The target is a Sel1 repeat family protein from Pseudomonas.

Target sequence: MDDDVIIAKAQELLDSGSAREAHLLIQPLLNASQPDALFLYSTYSVDRNESNEEFERRSIALLTKASTLGHAGATFVLTGYYDSGDMVLMDKPYVAQLCKRAADGGHITAKLIHGLDLFYGANGIRQEKAMGRRLVEEAAQDGVDGALERLQELDSR

Starting nanobody, numbered sequentially rather than by an antibody scheme: EVQLLESGGGEVQPGGSLRLSCAASGFLIMYYEMSWYRQAPGKQREWVSVIKIKGRTKYAESVKGRFTISRDNAKNTLYLQMSSLRAEDTAVYYCARVFFDKFYNLKLSWGQGTLVTVKP

Predicted starting complex, target first:
């Protein structure tokens, strides 16, 4: 069975409240360190005895592993946690690095954010206006909310 | 279909209390991070509180010590207990589910809101 089909079924089971069944379904993918499965398991808990601290530690570990394996979605989710200091120690320079990695991996919202960092030279990113504009344009073409408006702002400067 | 229905808003005197409810359908709240947001007239929608999957709570500084977020997983309902209400708490209050779409973007599903008015 295709991994995408398995992950979609597991998500459907989670949405309907059948977390244990979803967990059993993705267990072979977890054993294989399949990145989509690692991401999914970061979002739920099936052990009533797992504490909040244990869950959050496991969630960050799973997201980090998926990110290291090239999962752009997990990489982008980590930007939020490091930007806010939620579940991890805040690390603003690391946020920009993660955002670049997610954008390089094709995450369309990350393209907009990293493109703006490049255009303005923001958040520790060396200014590269042409490359920045190109990424914002790609995000607009990909349908990212607000990207077209931001592109028009760049063109008016 | 994911639906969030807020209730419990109304008029209250300063120093008063209200409890907001958010009945969820189409998903189980116990598996998601759930939040309250509010929007005062002419202002941007602002975050108020969140309850994490395993029950850890966080609050905006402006409401700490006065508001308590909670949930009843058996009723699939999110709550916001508001006390020591002030005029600046006047807003439409929104329940939100935090989720990830099929492209792994963080998204918020919103309810229609419930109005809280704190009289001067």
């Amino acid at each position: 069975m295709d991994d995408d089909v398995i992950i979609a079924k597991a998500q459907e089971l989670l949405d309907s409240g059948s977390a244990r069944e979803a967990h059993l379904l993705i267990q072979p993918l977890l054993n294989a360190s399949q990145p989509d499965a690692l991401f999914l398991y970061s979002t739920y808990s099936v052990d009533r005895n797992e504490s909040n601290e244990e869950f959050e530690r496991r969630s960050i570990a799973l997201l980090t592993k998926a990110s290291t394996l090239g999962h752009a979605g997990a990489t982008f989710v980590l930007t939020g946690y490091y930007d806010s200091g939620d579940m991890v120690l805040m690390d603003k320079p690391y946020v920009a690095q993660l955002c670049k990695r997610a954008a390089d991996g094709g995450h369309i919202t990350a393209k907009l954010i990293h493109g703006l960092d490049l255009f303005y030279g923001a958040n520790g990113i060396r200014q590269e206006k042409a490359m920045g504009r190109r990424l914002v344009e790609e995000a607009a073409q990909d349908g990212v909310d607000g990207a077209l408006e931001r592109l028009q702002e760049l063109d008016s400067r | 279909e994911v639906q969030l229905l807020e209730s419990g808003g109304g008029e209250v005197q300063p120093g008063g209390s209200l409890r907001l409810s958010c009945a969820a359908s189409g998903f189980l709240i116990m598996y998601y991070e759930m939040s309250w947001y509010r929007q005062a007239p002419g202002k941007q929608r602002e975050w108020v509180s969140v309850i994490k999957i395993k029950g850890r709570t966080k609050y905006a500084e402006s409401v700490k010590g006065r508001f308590t977020i909670s949930r009843d997983n058996a009723k699939n309902t999110l709550y916001l207990q508001m006390s020591s209400l002030r005029a600046e708490d006047t807003a439409v209050y929104y329940c939100a589910r935090v989720f990830f779409d099929k492209f792994y973007n963080l998204k918020l599903s919103w309810g229609q809101g419930t109005l809280v008015t704190v009289k001067p």

All structures and outcomes here are computed predictions, with no assay behind any verdict.

## Candidate 1: all three CDRs

Y32S+I53F+F103S+Y104S is evaluated for its effect on binding, and the predicted call is strongly unfavorable. In the baseline, initially the starting nanobody, Y32 hydrogen-bonds to target D15, I53 rests against target F55, and F103 grazes target H107. Binder Y104 lies against target F39, H71 and G73 and hydrogen-bonds to target D36. The serines remove three aromatic rings, but the candidate cannot be placed reliably on the target, and no single mutation can be blamed.

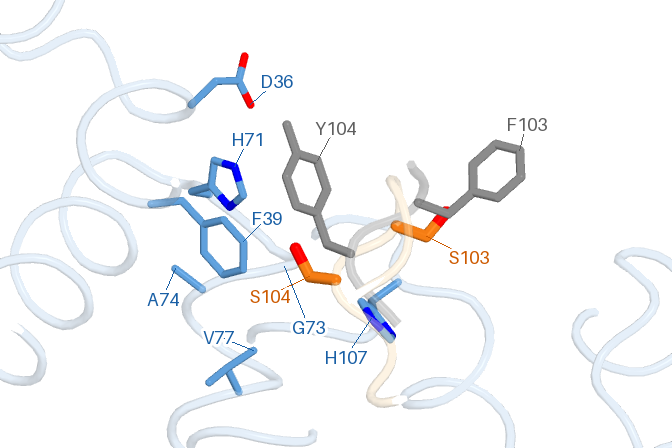
Y104S and F103S on the baseline pose near target D36, F39 and H107, with old side chains gray, new ones orange and target residues blue. Each close-up shows one of several predicted models, with close polar atoms joined by dashes; only those that persist from model to model count as bonds in the text.

## Candidate 2: positions 28, 53 and 54

If L28A+I53V+K54P is introduced, the prediction is severe impairment. Baseline L28 contacts target S16 and G17, while K54 hydrogen-bonds to target S45 and, like I53, meets target F55. No dependable complex emerges. Proline removes the lysine's amine and restricts the backbone, which may disturb CDR2, though its effect is not isolated.

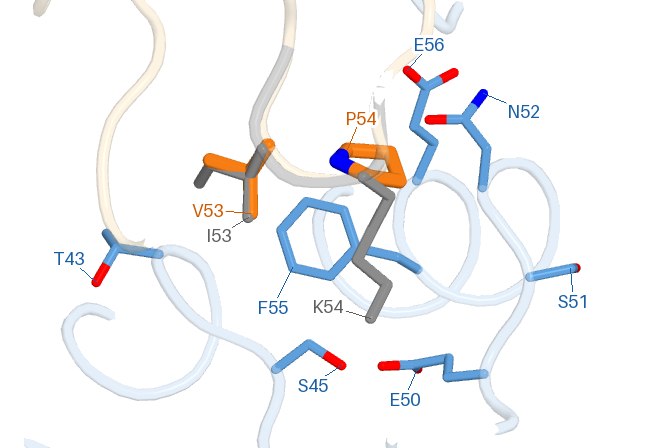
K54P and I53V on the baseline pose near target S45, N52 and F55.

## Candidate 3: positions 54, 56 and 99

Put simply, K54P+R56K+F99Y is predicted to make the nanobody stick far less tightly. Baseline R56 forms salt bridges with target E56 and D86, whereas F99 has no stable partner. Placement is again uncertain. R56K keeps its charge, so suspicion falls on K54P, shared with candidate 2.

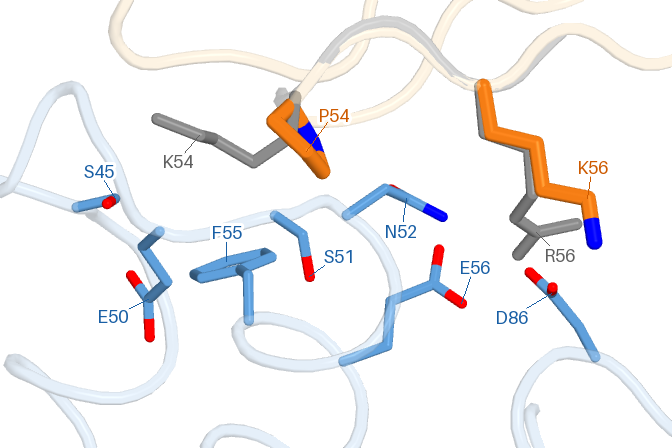
K54P and R56K on the baseline pose near target S45, E56 and D86.

## Candidate 4: position 53

The computed verdict on I53F is greatly reduced binding. Isoleucine sits against target F55, and with phenylalanine the nanobody has no credible placement. Both are hydrophobic, so size or shape is the likely problem. This mutation alone could account for candidate 1.

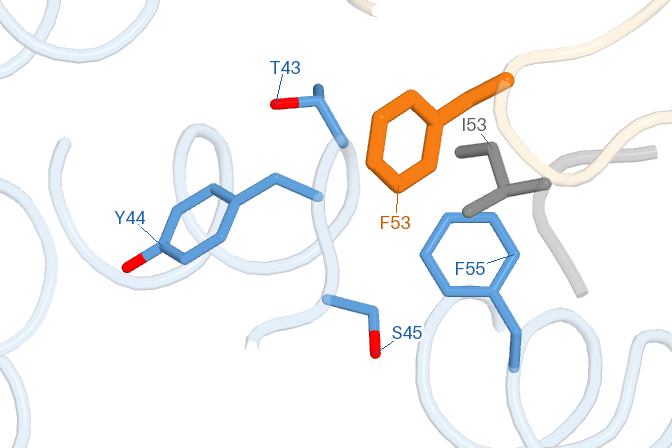
I53F beside target T43, Y44, S45 and F55.

## Candidate 5: positions 31, 32 and 53

Y31V+Y32F+I53L is modelled as probably a much worse binder. Baseline Y31 contacts target G17 and A19 and hydrogen-bonds to the G17 backbone, while Y32 bonds to target D15. Neither replacement side chain can make such bonds, and leucine changes the shape facing target F55. Without a reliable structure, the cause stays open.

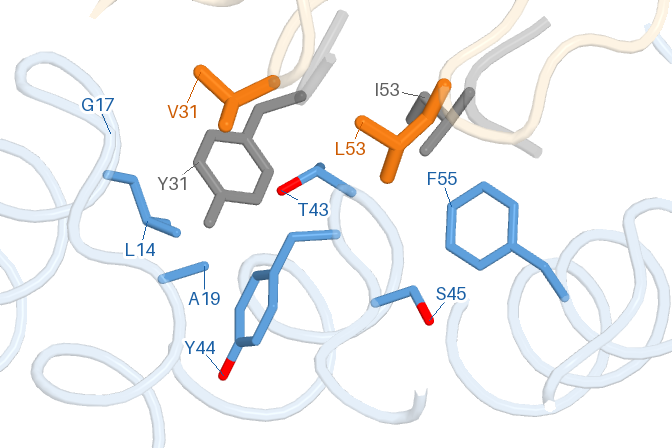
Y31V and I53L near target G17, A19 and F55.

## Candidate 6: positions 28, 30 and 32

For L28I+M30E+Y32N, the predicted call is favorable. Binder I28 keeps the contact with target G17, neither E30 nor N32 has a steady partner, and Y31 leaves target A19. Target D15 loses its tyrosine hydrogen bond but gains a salt bridge to binder R97, which may more than compensate. All three mutations enter the baseline.

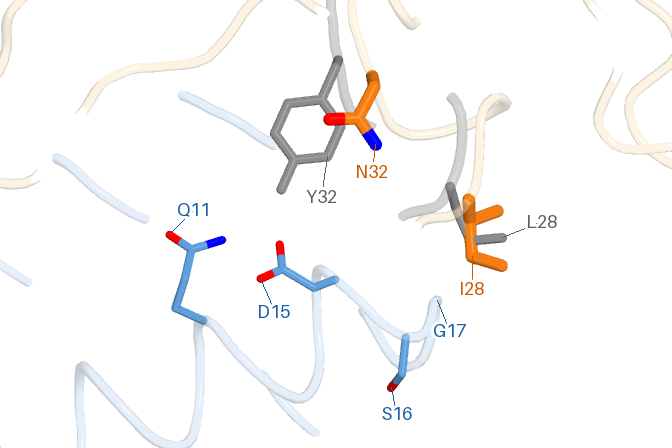
L28I and Y32N near target D15, S16 and G17.

## Candidate 7: positions 26, 52 and 56

With G26Y+K52R+R56Q introduced, severe impairment is expected. Baseline G26 only brushes target D15, but K52 pairs with target D86, and R56 with target E56 and D86. The candidate yields no trustworthy complex. Losing a positive charge at this acidic patch could matter, as could replacing a flexible glycine.

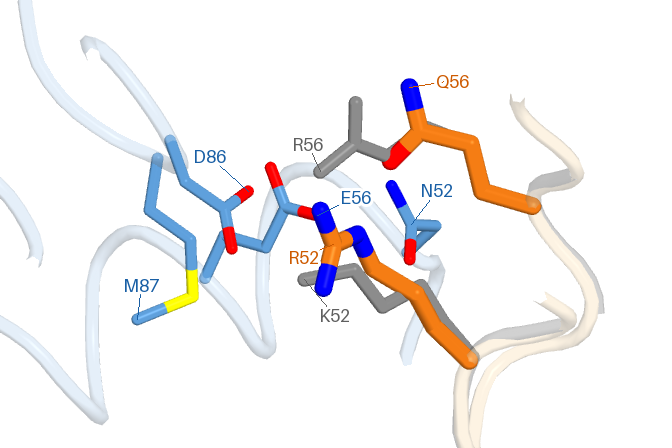
R56Q and K52R on the baseline pose near target E56 and D86.

## Candidate 8: positions 27, 56 and 104

In short, F27N+R56A+Y104L loosens predicted binding. Binder A56 loses both of the arginine's salt bridges, and K58 loses its own. L104 still meets target F39 and G73 but gives up hydrogen bonds to target D36 and H71. New contacts, including binder N27 with target G17 and binder K52 with target E56, apparently fall short of compensating.

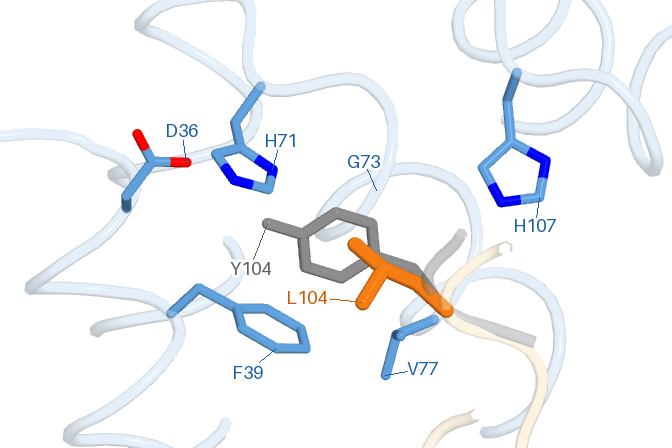
Y104L among target D36, F39, H71 and G73.

## Candidate 9: position 104

The predicted verdict on Y104H is essentially unchanged binding. Histidine keeps the packing against target F39, H71 and G73 without the hydrogen bonds to target D36 and H71. This suggests that a flat ring matters more than the tyrosine hydroxyl. The baseline keeps Y104.

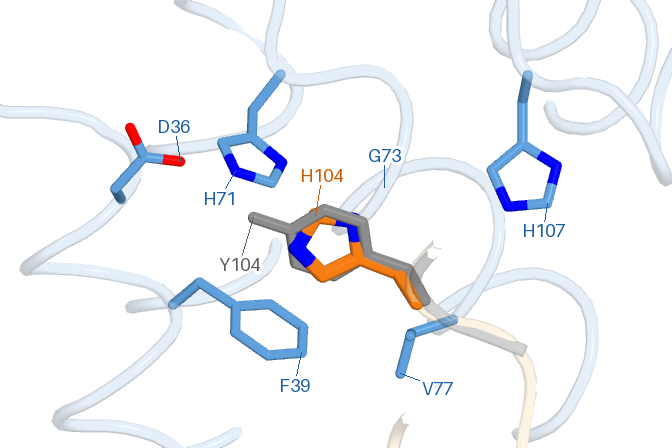
Y104H among target D36, F39, H71 and G73.

## Candidate 10: position 53

Evaluated for binding, I53V receives a favorable prediction. Valine keeps isoleucine's branching and its contact with target F55, with one carbon fewer. Elsewhere, binder Y31 regains target A19, and binder K58 loses its bridge to target D86. The smaller residue may let CDR2 sit more comfortably, though the contacts do not establish this. V53 joins the baseline.

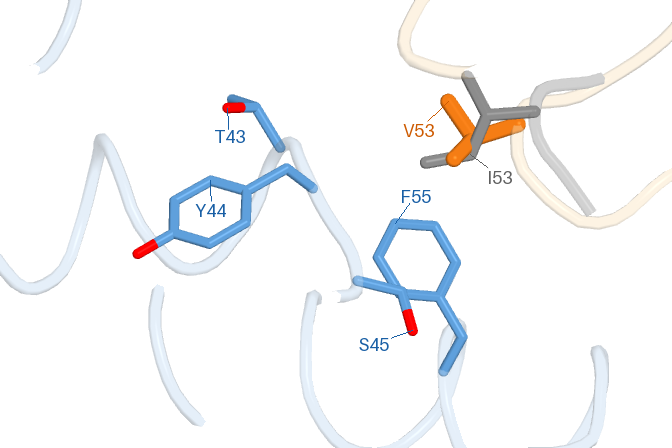
I53V beside target T43, Y44, S45 and F55.

## Candidate 11: CDR1 and position 103

If I28A+Y31Q+N32Y+F103N is introduced, the prediction is improvement. Binder A28 trades packing against target S16 and G17 for a backbone-to-backbone hydrogen bond with target D15. The restored Y32 also bonds to and lies against D15, which loses its bridge to binder R97. Q31 touches the target only lightly, and N103 gives up target I108 while keeping a backbone hydrogen bond to target H107. Binder K58 replaces R56 at target D86.

A better fit around D15 is plausible, but no mutation is isolated. All four are carried forward.

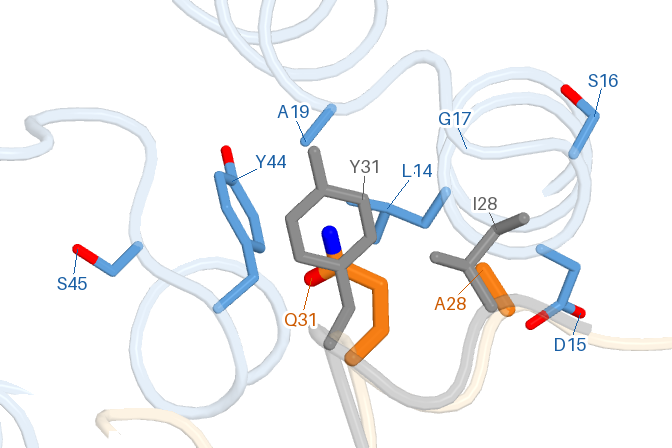
Y31Q and I28A near target D15, G17 and A19.

## Candidate 12: position 105

Put simply, N105W is expected to make the nanobody stick less tightly. Tryptophan exchanges a hydrogen bond to target T109 for packing against target F76 and T109, while target D86 switches from binder K58 to R56. The small polar residue seems to suit this spot better than added hydrophobic surface.

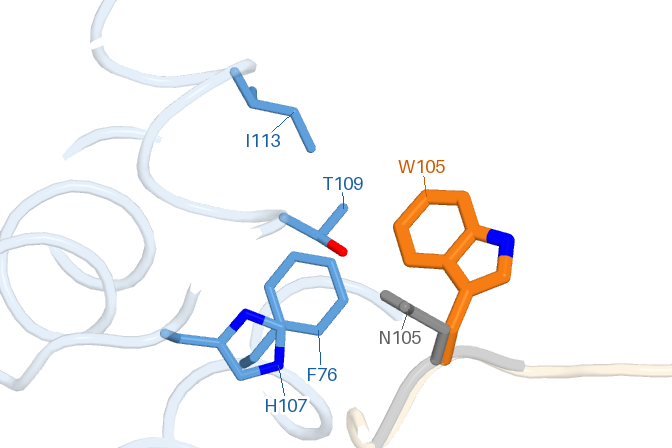
N105W beside target F76 and T109.

## Candidate 13: position 52

The computed verdict on K52N is about the same binding. The salt bridge to target D86 gives way to a hydrogen bond between binder N52 and target N52. Binder R56 picks up D86, which may explain the tolerance. The baseline keeps K52.

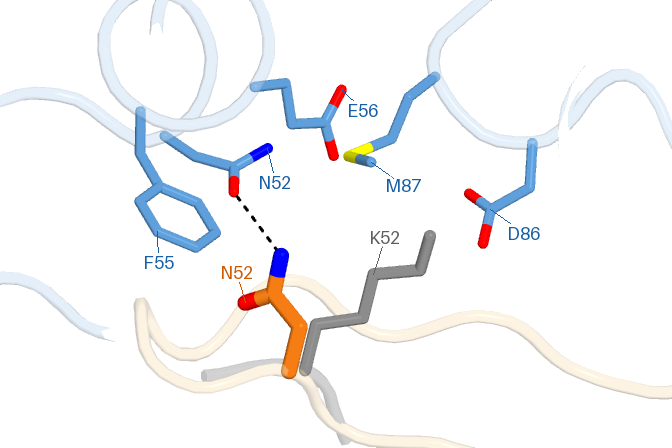
K52N near target N52, E56 and D86.

## Candidate 14: position 100

F100L is modelled as probably a far worse binder. Leucine contacts target F39 and V77 just as phenylalanine does, and binder R56 gains a bridge to target D86, so the contacts do not explain the drop. A broad aromatic face may cover this hydrophobic patch better.

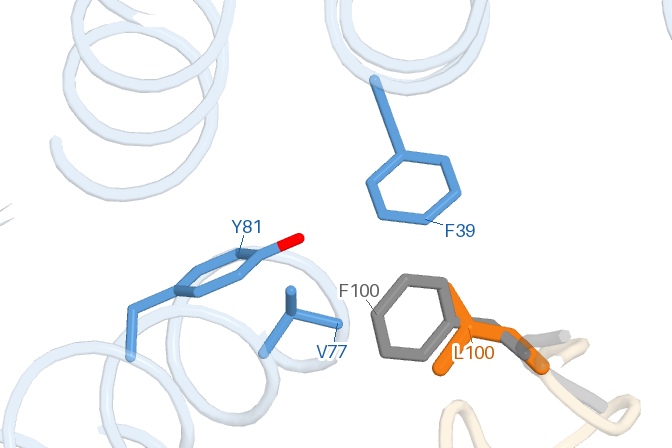
F100L beside target F39, V77 and Y81.

## Candidate 15: positions 28, 31, 52 and 103

For A28T+Q31Y+K52R+N103F, the predicted call is unfavorable. Binder T28 adds hydrogen bonds to the backbone of target D15 and G17, Y31 covers target G17 and A19, and F103 reaches target I108. R52 retains the bridge to target D86. Binder K54 loses its hydrogen bond to target S45, a possible cost, but the added contacts otherwise leave the result unexplained.

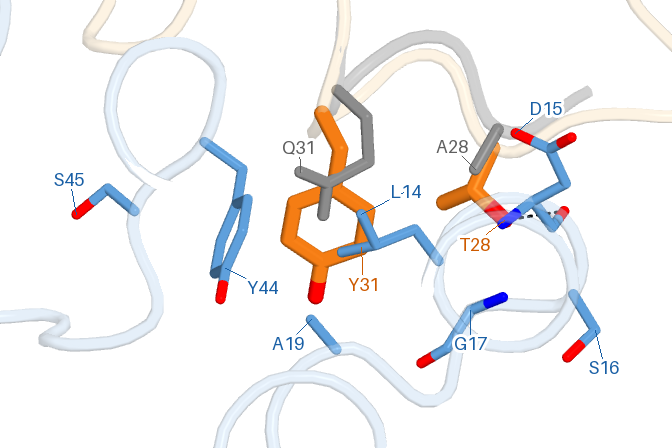
Q31Y and A28T near target D15, G17 and A19.

## Candidate 16: positions 28, 54, 100 and 103

With A28N+K54I+F100W+N103Y introduced, the prediction is severe impairment. Binder N28, W100 and Y103 keep or extend their predecessors' contacts. I54 still meets target N52 and F55 but loses the lysine's hydrogen bonds to target S45 and the backbone of target D47 and E50. That lost network is the likeliest cause, although four residues change together.

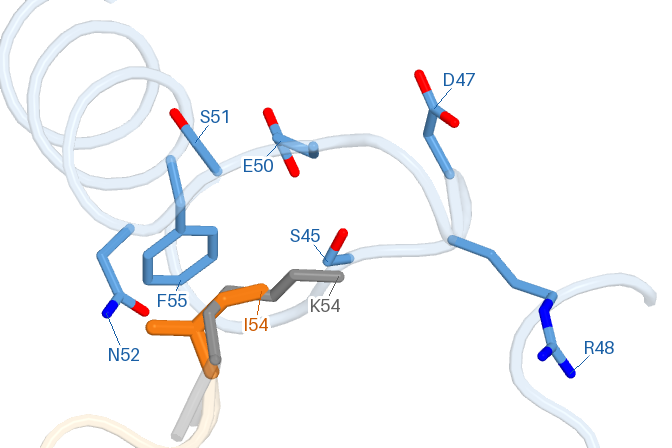
K54I near target S45, D47, E50 and F55.

## Candidate 17: positions 31, 53, 104 and 105

In short, Q31S+V53Y+Y104D+N105R greatly loosens predicted binding. Binder D104 loses the ring contacts with target F39 and H71 and brings a negative charge near target D36. R105 trades the bond to target T109 for contact with target I108. S31 bonds to the backbone of target L14, Y53 spreads across target Y44, S45 and F55, and the nanobody shifts. Charge repulsion and bulk in CDR2 may both contribute.

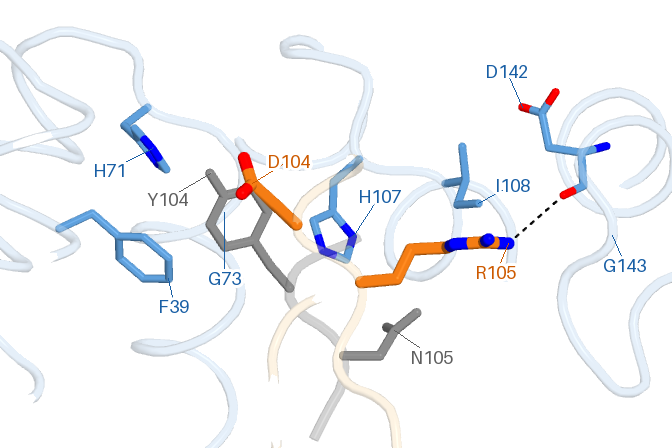
Y104D and N105R near target F39, H71 and I108.

## Candidate 18: position 100

The predicted verdict on F100W is roughly unchanged binding. Tryptophan keeps target F39 and V77 and also reaches target Y81. Set beside F100L, this supports a need for an aromatic ring and points to the other mutations in candidate 16. The baseline keeps F100.

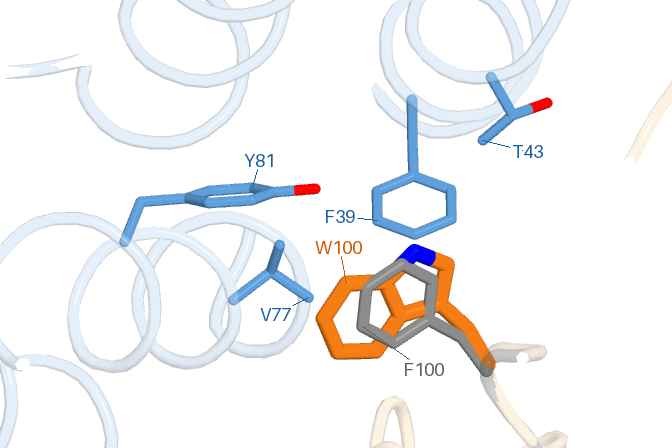
F100W beside target F39, V77 and Y81.

## Overall result and target preferences

Candidate 11 is the best of the series, with far better predicted binding than the start. It carries L28A+M30E+Y31Q+I53V+F103N, with position 32 back to tyrosine.

Final sequence: EVQLLESGGGEVQPGGSLRLSCAASGFAIEQYEMSWYRQAPGKQREWVSVIKVKGRTKYAESVKGRFTISRDNAKNTLYLQMSSLRAEDTAVYYCARVFFDKNYNLKLSWGQGTLVTVKP

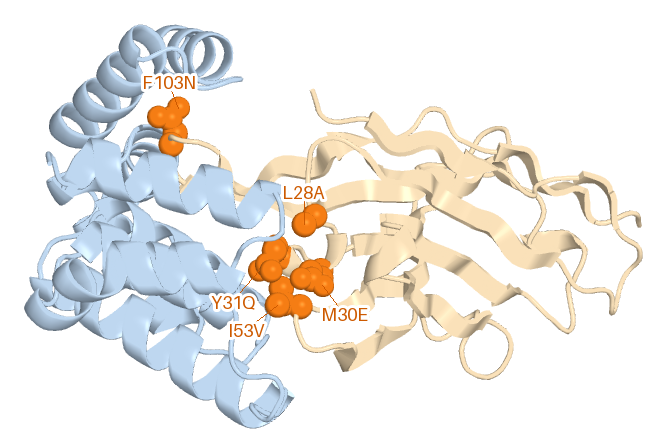
The final complex, with the target pale blue, the binder pale orange and side chains that differ from the start as orange spheres.

In CDR3, the predictions favor phenylalanine or tryptophan at 100 against target F39 and V77, tyrosine or histidine at 104 against target F39, H71 and G73, and asparagine at 105 bonding to target T109. In CDR2, they favor a small branched valine at 53 beside target F55, and lysine at 54 bonding into the target loop from S45 to E50. Positive charges among binder positions 52, 56 and 58 suit target E56 and D86, although the charge at 52 is dispensable on its own. In CDR1, the favored arrangement holds target D15 through the A28 backbone and the Y32 side chain.

The predictions argue against phenylalanine at 53, leucine at 100 and tryptophan at 105. Less directly, combined mutations warn against proline or isoleucine at 54, an uncharged residue at 56 and an acid at 104. Extra contacts alone are a poor guide to predicted binding.